# Side-chain swaps in a minibinder for Trypanosoma Arp2/3 complex subunit 5

A phenylalanine, approached by two binder helices at once, marked the modelled site on Trypanosoma actin-related protein 2/3 complex subunit 5. The binder was a 64-residue helical design. All structures and changes in binding described here were predicted by computation, and none was measured.

Target sequence: MSRMAPLLDKVENIPFPNLTFPHIRNIASELVTMGASDADIERELTSLTSQQQDTLMKVLYCCLEHDSKSSSTYFRWHAKLYALVGPGSITRVLTEKKV

Starting binder sequence: SSNEIPIEYLIAMVSAFRKAKSKEELIEKLKKIVEKAKEYEDDELGRAMKKIIEDIIKELEEQQ

Folding the sequences together gives this model.
């Protein structure tokens, strides 16, 4: 079972405009500390459901906006995720409405 | 070129989504980001970022 999957489930229902770094700090920690090869990242990403992948997409944007020190790590995960899910994932999560 | 420049364009894209009041305004903002990204086409990360934003513009234009 993915270590990130249960963490992603906890924030999946928070729309992107309401999402803050405290909500996702544990996920950010996993992304940074995993020390993952490209193969490990790809394996982790393919283990996620489509809904979890969309959740990770919005989490990555929150990380990029709020944690510049680890931005190269977040960008690397973003590039791999984008290759799997395409631009529709980005438009879906970034057009979520504030509640 | 550094990772900072491609990341700036992603952040600018996110800002465009937060601020735009219509799909037409969003597309206009995204096209401006793509124009600026042309300065970094010699860089692999810059090209990849430009393509992502272009793909998003195409997706938005195809939604009817």
């Amino acid at each position: 079972m993915s270590r990130m999957a249960p963490l992603l489930d906890k924030v999946e229902n928070i729309p992107f405009p309401n999402l803050t770094f405290p909500h996702i700090r544990n996920i950010a920690s996993e992304l940074v500390t995993m020390g993952a090869s490209d193969a490990d990242i790809e394996r982790e990403l393919t283990s996620l459901t489509s809904q979890q992948q969309d959740t990770l997409m919005k989490v990555l944007y929150c990380c990029l906006e709020h944690d510049s020190k680890s931005s190269s790590t977040y960008f690397r995960w973003h590039a791999k995720l984008y290759a799997l899910v395409g631009p529709g994932s980005i438009t879906r999560v970034l057009t979520e409405k504030k509640v | 070129s550094s990772n900072e420049i491609p990341i700036e364009y992603l952040i600018a894209m996110v800002s465009a989504f937060r601020k735009a009041k219509s799909k037409e305004e969003l597309i206009e903002k995204l096209k401006k980001i793509v124009e600026k990204a042309k300065e970094y086409e010699d860089d692999e990360l810059g090209r990849a970022m430009k393509k992502i934003i272009e793909d998003i513009i195409k997706e938005l234009e195809e939604q009817q």

That residue, target Phe75, lay against binder Pro6, Ile7 and Leu10 of helix 1 and Met49 of helix 3. Helix 1 also covered target Phe16, Tyr61, Glu65 and Leu94, while helix 3 met target Tyr82, Pro87, Ile90 and Thr91. Each trial made one swap in the best binder so far, called the template.

## Binder helix 3 and the salt bridge

In trial 1, K50A removed a helix 3 lysine that had no persistent contact with the target. The variant showed no change in predicted affinity, and the template was kept. Alanine likewise stayed clear of the target, suggesting that this position contributed little to the interface.

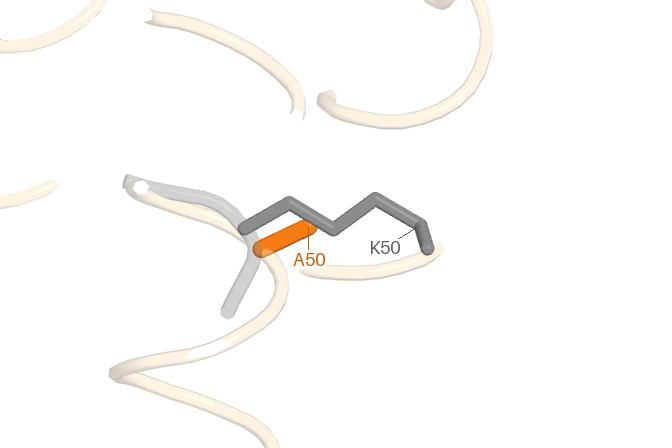
The K50A swap, with the old side chain in gray and the new one in orange; target residues, blue in close-ups, were too distant to be drawn. Each close-up shows one of several predicted models, with close polar atoms joined by dashes; the description keeps to bonds found in a majority of the models.

In trial 2, Q63L replaced a glutamine near the end of helix 3 that grazed target Thr91. Its computed binding was indistinguishable from the template's, and it was not retained. Leucine found no lasting partner, so its added hydrophobic surface probably went unburied.

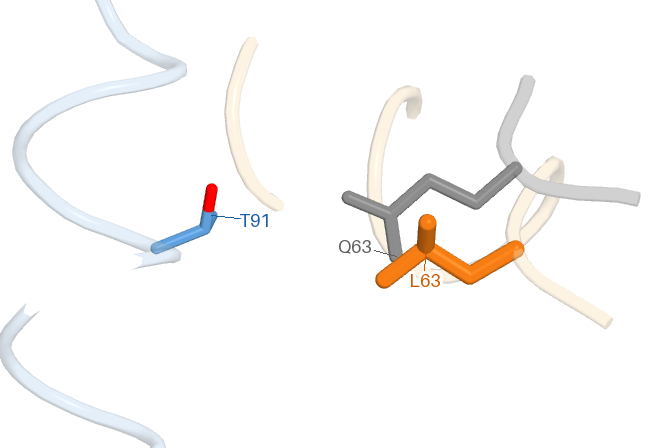
The Q63L swap beside target Thr91.

In trial 3, R18F replaced a helix 1 arginine that rested against target Phe16 and formed a salt bridge with target Glu65. The swap made the predicted interaction much weaker and was discarded. The variant could not be placed reliably on the target. The likely cause was loss of the charge pair, since phenylalanine offers nonpolar surface but cannot complement a carboxylate.

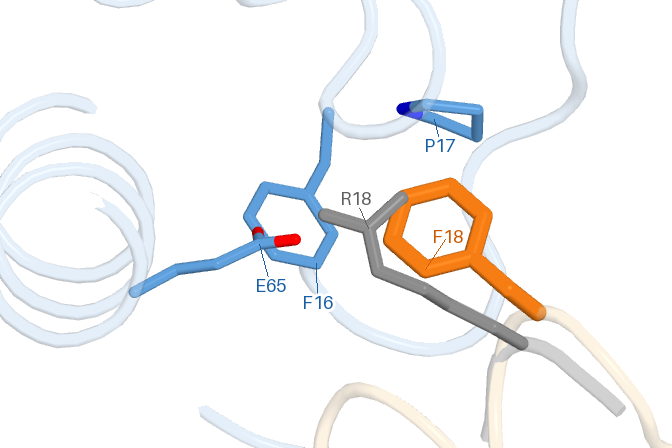
The R18F swap with target Phe16, Pro17 and Glu65.

In trial 4, I52T changed a helix 3 isoleucine that leaned on target Tyr82. In the model, the swap seemed to disfavor complex formation strongly, and the template stood. Threonine still touched Tyr82, so the contacts alone did not explain the loss. Its shorter side chain may have covered the ring less fully.

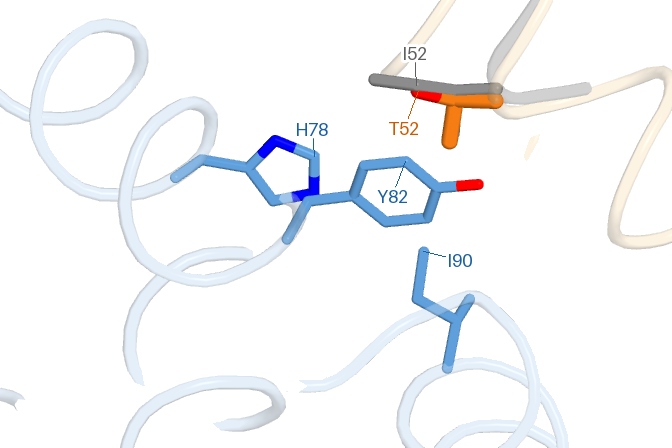
The I52T swap with target His78, Tyr82 and Ile90.

In trial 5, Q63N shortened the glutamine at the edge of target Thr91. The variant was predicted to bind no differently from the template and was set aside. Asparagine, like leucine before it, made no regular contact, consistent with a peripheral position that tolerated either chemistry.

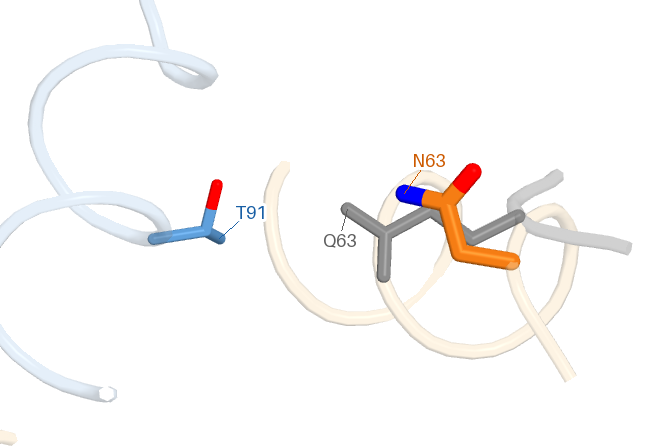
The Q63N swap beside target Thr91.

## The target's aromatic surface and its margins

In trial 6, L45D placed a negative charge where a helix 3 leucine had only brushed target Phe75. The variant showed a gain in predicted affinity and became the template. Binder Asp45 sat against Phe75, and binder Asn3 now reached the same ring. A carboxylate can interact favorably with the slightly positive edge of an aromatic ring, although a small shift in the binder's seating could also explain the gain.

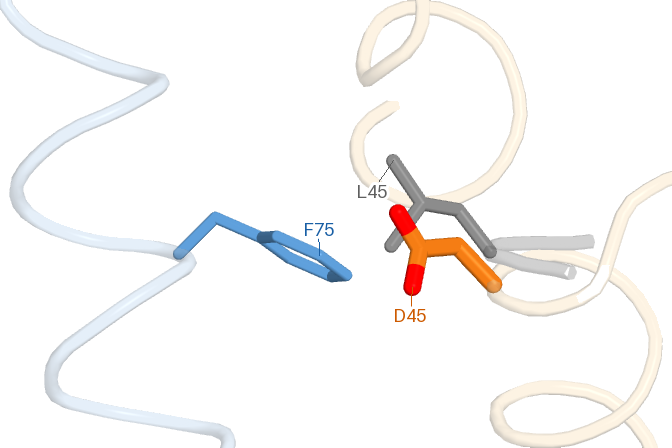
The L45D swap beside target Phe75.

In trial 7, L10Y enlarged a helix 1 leucine that contacted target Phe75 and His78. Set against the template, its computed binding was inferior, and leucine was kept. Tyrosine met target Tyr61 and Leu64 instead. Binder Asn3, Ile7 and Val14 lost target Phe75, Ser71 and Tyr61, respectively, while binder Met13 gained target Leu94 and binder Phe17 gained target Thr91. The ring probably did not fit the leucine's space and displaced the helix.

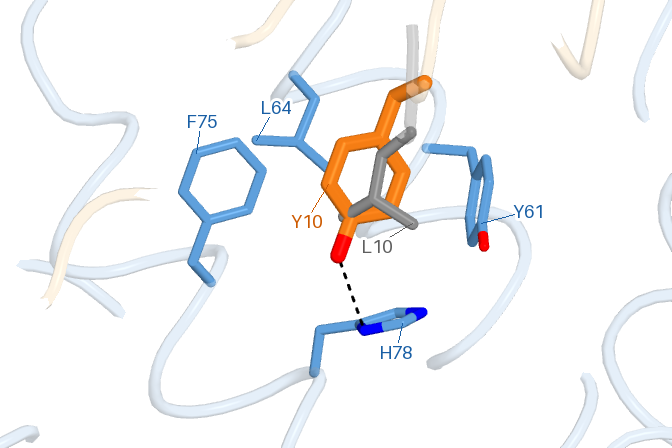
The L10Y swap with target Tyr61, Leu64, Phe75 and His78.

In trial 8, I52Q put an amide in place of the isoleucine adjoining target Tyr82. The predicted interaction became neither stronger nor weaker, and the template was unchanged. Glutamine kept the Tyr82 contact. Binder Glu59 gained target Gly88 and Thr91, and binder Ile56 exchanged target Thr91 for Pro87. Binder Asp45 left target Phe75, and binder Asp55 lost its hydrogen bond to Tyr82. Because glutamine was tolerated and threonine was not, reach may have mattered more here than hydrophobicity.

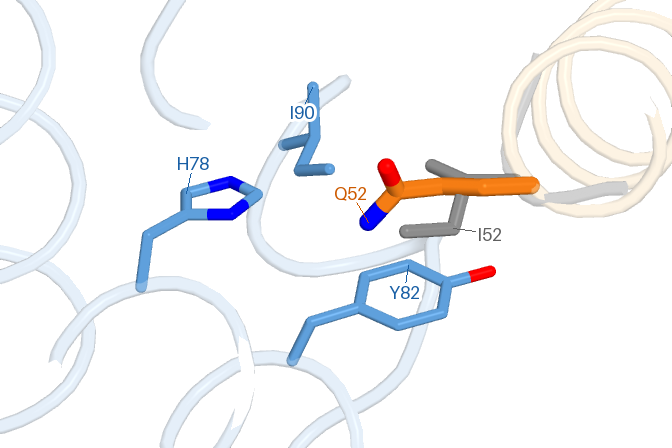
The I52Q swap with target His78, Tyr82 and Ile90.

In trial 9, F17W enlarged a helix 1 phenylalanine that lay across target Leu94 and Thr95. The swap seemed to disfavor modelled complex formation severely and was dropped. No dependable arrangement of the complex emerged, leaving the new contacts unknown. The indole may have been too bulky for a space that accommodated a phenyl ring.

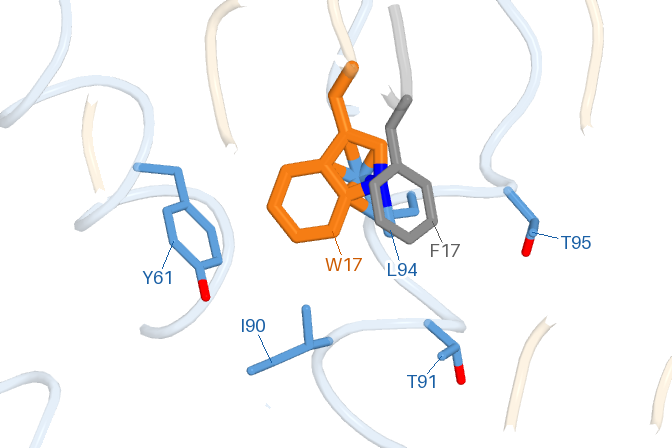
The F17W swap with target Tyr61, Ile90, Thr91, Leu94 and Thr95.

In trial 10, N3L replaced the asparagine that touched target Phe75 from the start of helix 1. The variant was predicted to be a stronger binder than the template and succeeded it. Leucine contacted both target Ser72 and Phe75, and binder Leu60 regained target Thr91. A nonpolar side chain of similar size probably suited the ring better, since burying an unpaired amide costs hydrogen bonds to water.

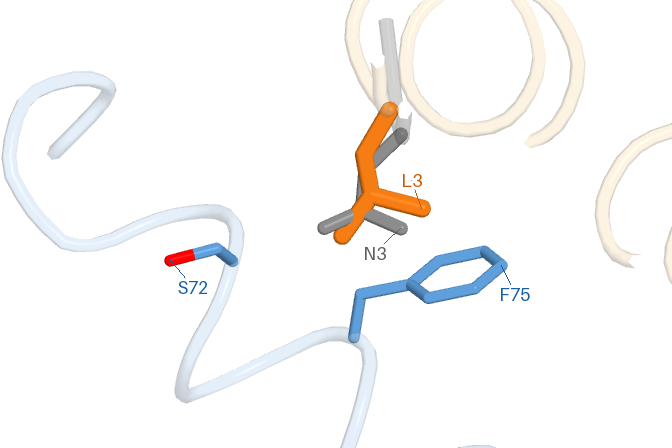
The N3L swap with target Ser72 and Phe75.

## The aliphatic faces of binder helices 1 and 3

In trial 11, V14F replaced a helix 1 valine nestled among target Phe16, Tyr61, Glu65 and Leu94. The variant showed a large loss in predicted affinity and was discarded. Phenylalanine kept those neighbors, but binder Ile7 and Leu10 both left target Phe75, and Ile7 also left target Ser71. Binder Leu3, Leu10 and Met13 picked up target Ser71, Tyr61 and Leu94, respectively. The added bulk probably levered the helix out of position.

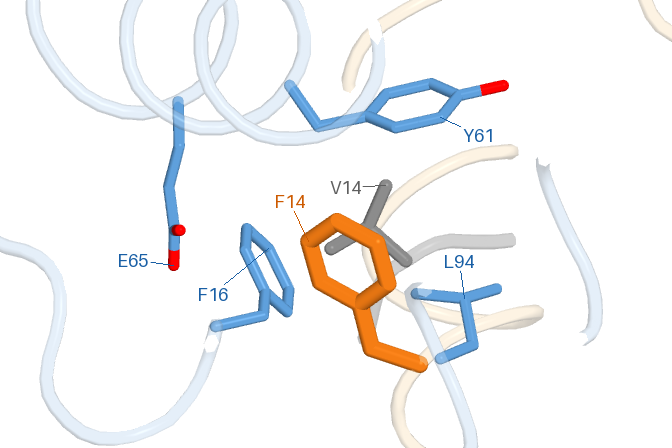
The V14F swap with target Phe16, Tyr61, Glu65 and Leu94.

In trial 12, I7H changed a helix 1 isoleucine that lay against target Ser71 and Phe75. Its modelled binding was inferior to that of the template, which was retained. Histidine touched target Leu64 and Phe75 and formed a hydrogen bond to the Leu64 backbone. Binder Val14 and Arg18 lost target Phe16, binder Leu10 traded target His78 for Tyr61, and binder Met13 gained target Leu94. The new bond apparently did not repay the rearrangement and the burial of a polar ring.

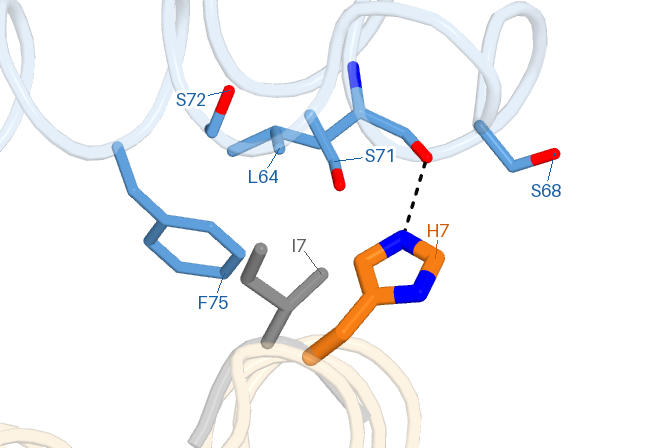
The I7H swap with target Leu64, Ser68, Ser71, Ser72 and Phe75.

In trial 13, V14I added one carbon to the valine surrounded by target Phe16, Tyr61, Glu65 and Leu94. The swap made the predicted interaction weaker and was not carried forward. Isoleucine lost Leu94, while binder Leu10 and Ile11 gained target Tyr61 and Glu65, respectively. Together with V14F, this suggested a tight space in which the penalty grew with side-chain size.

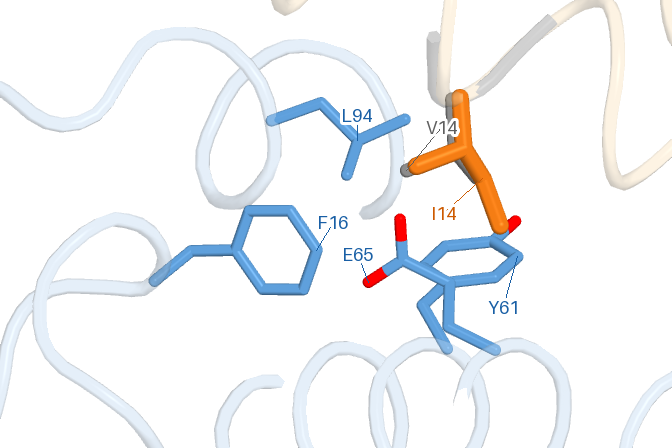
The V14I swap with target Phe16, Tyr61, Glu65 and Leu94.

In trial 14, I56V removed one carbon from a helix 3 isoleucine that contacted target Ile90. The swap seemed to favor complex formation in the model, and the variant became the template. Valine preserved the Ile90 contact, and binder Glu59 now met target Gly88 and Thr91. The smaller side chain may have let helix 3 settle closer to the target.

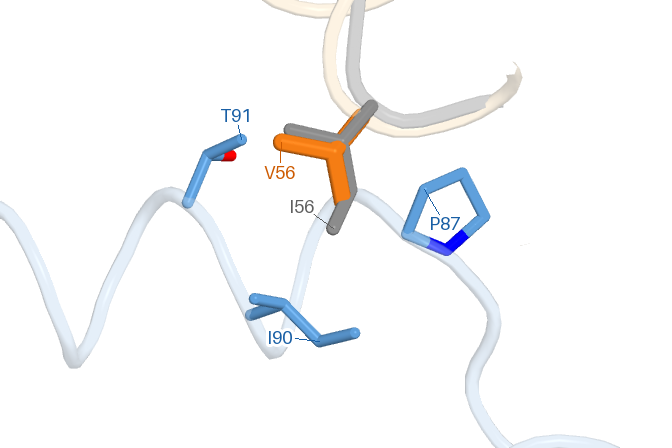
The I56V swap with target Pro87, Ile90 and Thr91.

In trial 15, L10Y was applied to the updated template, in which the leucine still touched target Phe75 and His78. The variant was predicted to be a much weaker binder and was rejected. Tyrosine lay against target Tyr61, Leu64 and Glu65, with a hydrogen bond to the Tyr61 backbone. Binder Met13 and Phe17 made the same gains as in trial 7, but binder Leu3, Ile11 and Val14 lost target Phe75, Leu64 and Glu65, respectively. In both backgrounds, uncovering Phe75 and His78 probably outweighed the new contacts.

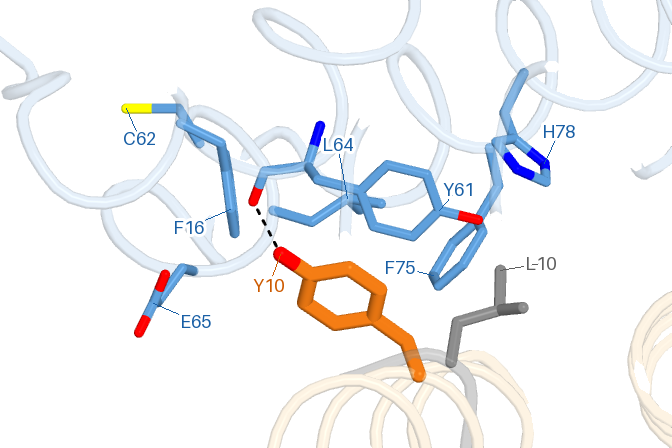
The L10Y swap with target Phe16, Tyr61, Cys62, Leu64, Glu65, Phe75 and His78.

In trial 16, I7N replaced the isoleucine that now contacted target Leu64, Ser71 and Phe75. The variant showed a loss in predicted affinity, and the template was kept. Asparagine still touched Leu64 and Phe75 and formed hydrogen bonds to the side chain and backbone of Ser71. As with histidine, the cost of removing a polar group from water probably exceeded what those bonds returned.

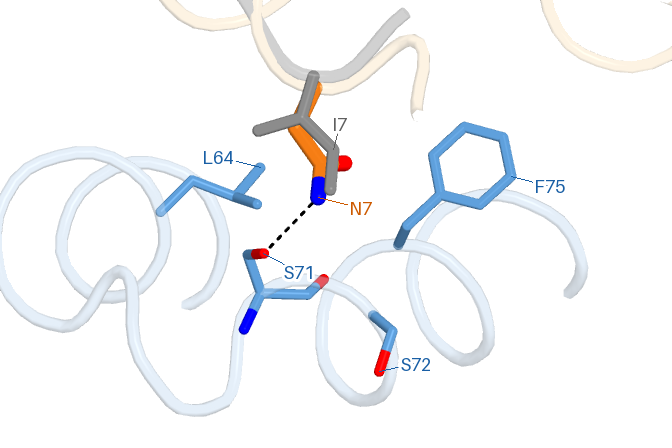
The I7N swap with target Leu64, Ser71, Ser72 and Phe75.

## The whole interface

The best design was the trial 14 variant, which carried N3L, L45D and I56V. It was predicted to bind far better than the starting design, and its interface was modelled with confidence.

Final binder sequence: SSLEIPIEYLIAMVSAFRKAKSKEELIEKLKKIVEKAKEYEDDEDGRAMKKIIEDVIKELEEQQ

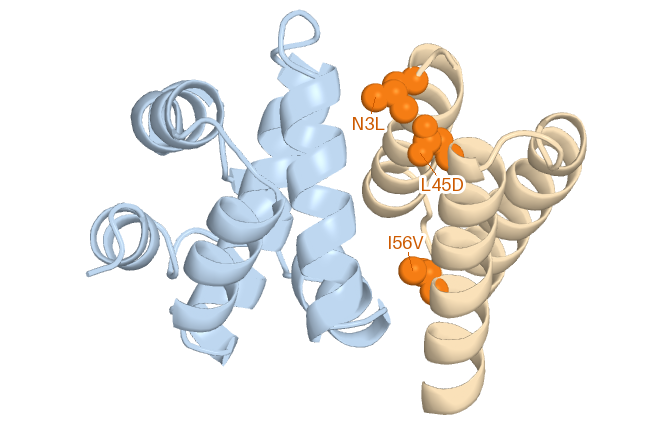
The final complex, with the target in pale blue, the binder in pale orange and the side chains introduced by N3L, L45D and I56V as orange spheres.

The predictions favored a binder that surrounded target Phe75 with aliphatic side chains, namely Leu3, Ile7 and Leu10 alongside the unvaried Pro6. At the margin of this cluster, binder position 45 did better with aspartate than with leucine. Further along helix 1, they favored a compact Val14 against target Phe16 and Tyr61, Phe17 over target Leu94 and Thr95, and a positive Arg18 paired with target Glu65.

On helix 3, the predictions favored a side chain at position 52 long enough to cover target Tyr82, either isoleucine or glutamine, and a small hydrophobic Val56 against target Ile90. Binder Asp55, Glu59 and Leu60 also made contact but were never varied, whereas positions 50 and 63 were indifferent to the swaps tried.

The predictions argued against enlarging binder positions 10, 14 or 17, placing threonine at 52, giving up the salt bridge at 18, or making position 7 polar. New hydrogen bonds did not improve predicted binding when they came at the expense of a well-fitted aliphatic side chain.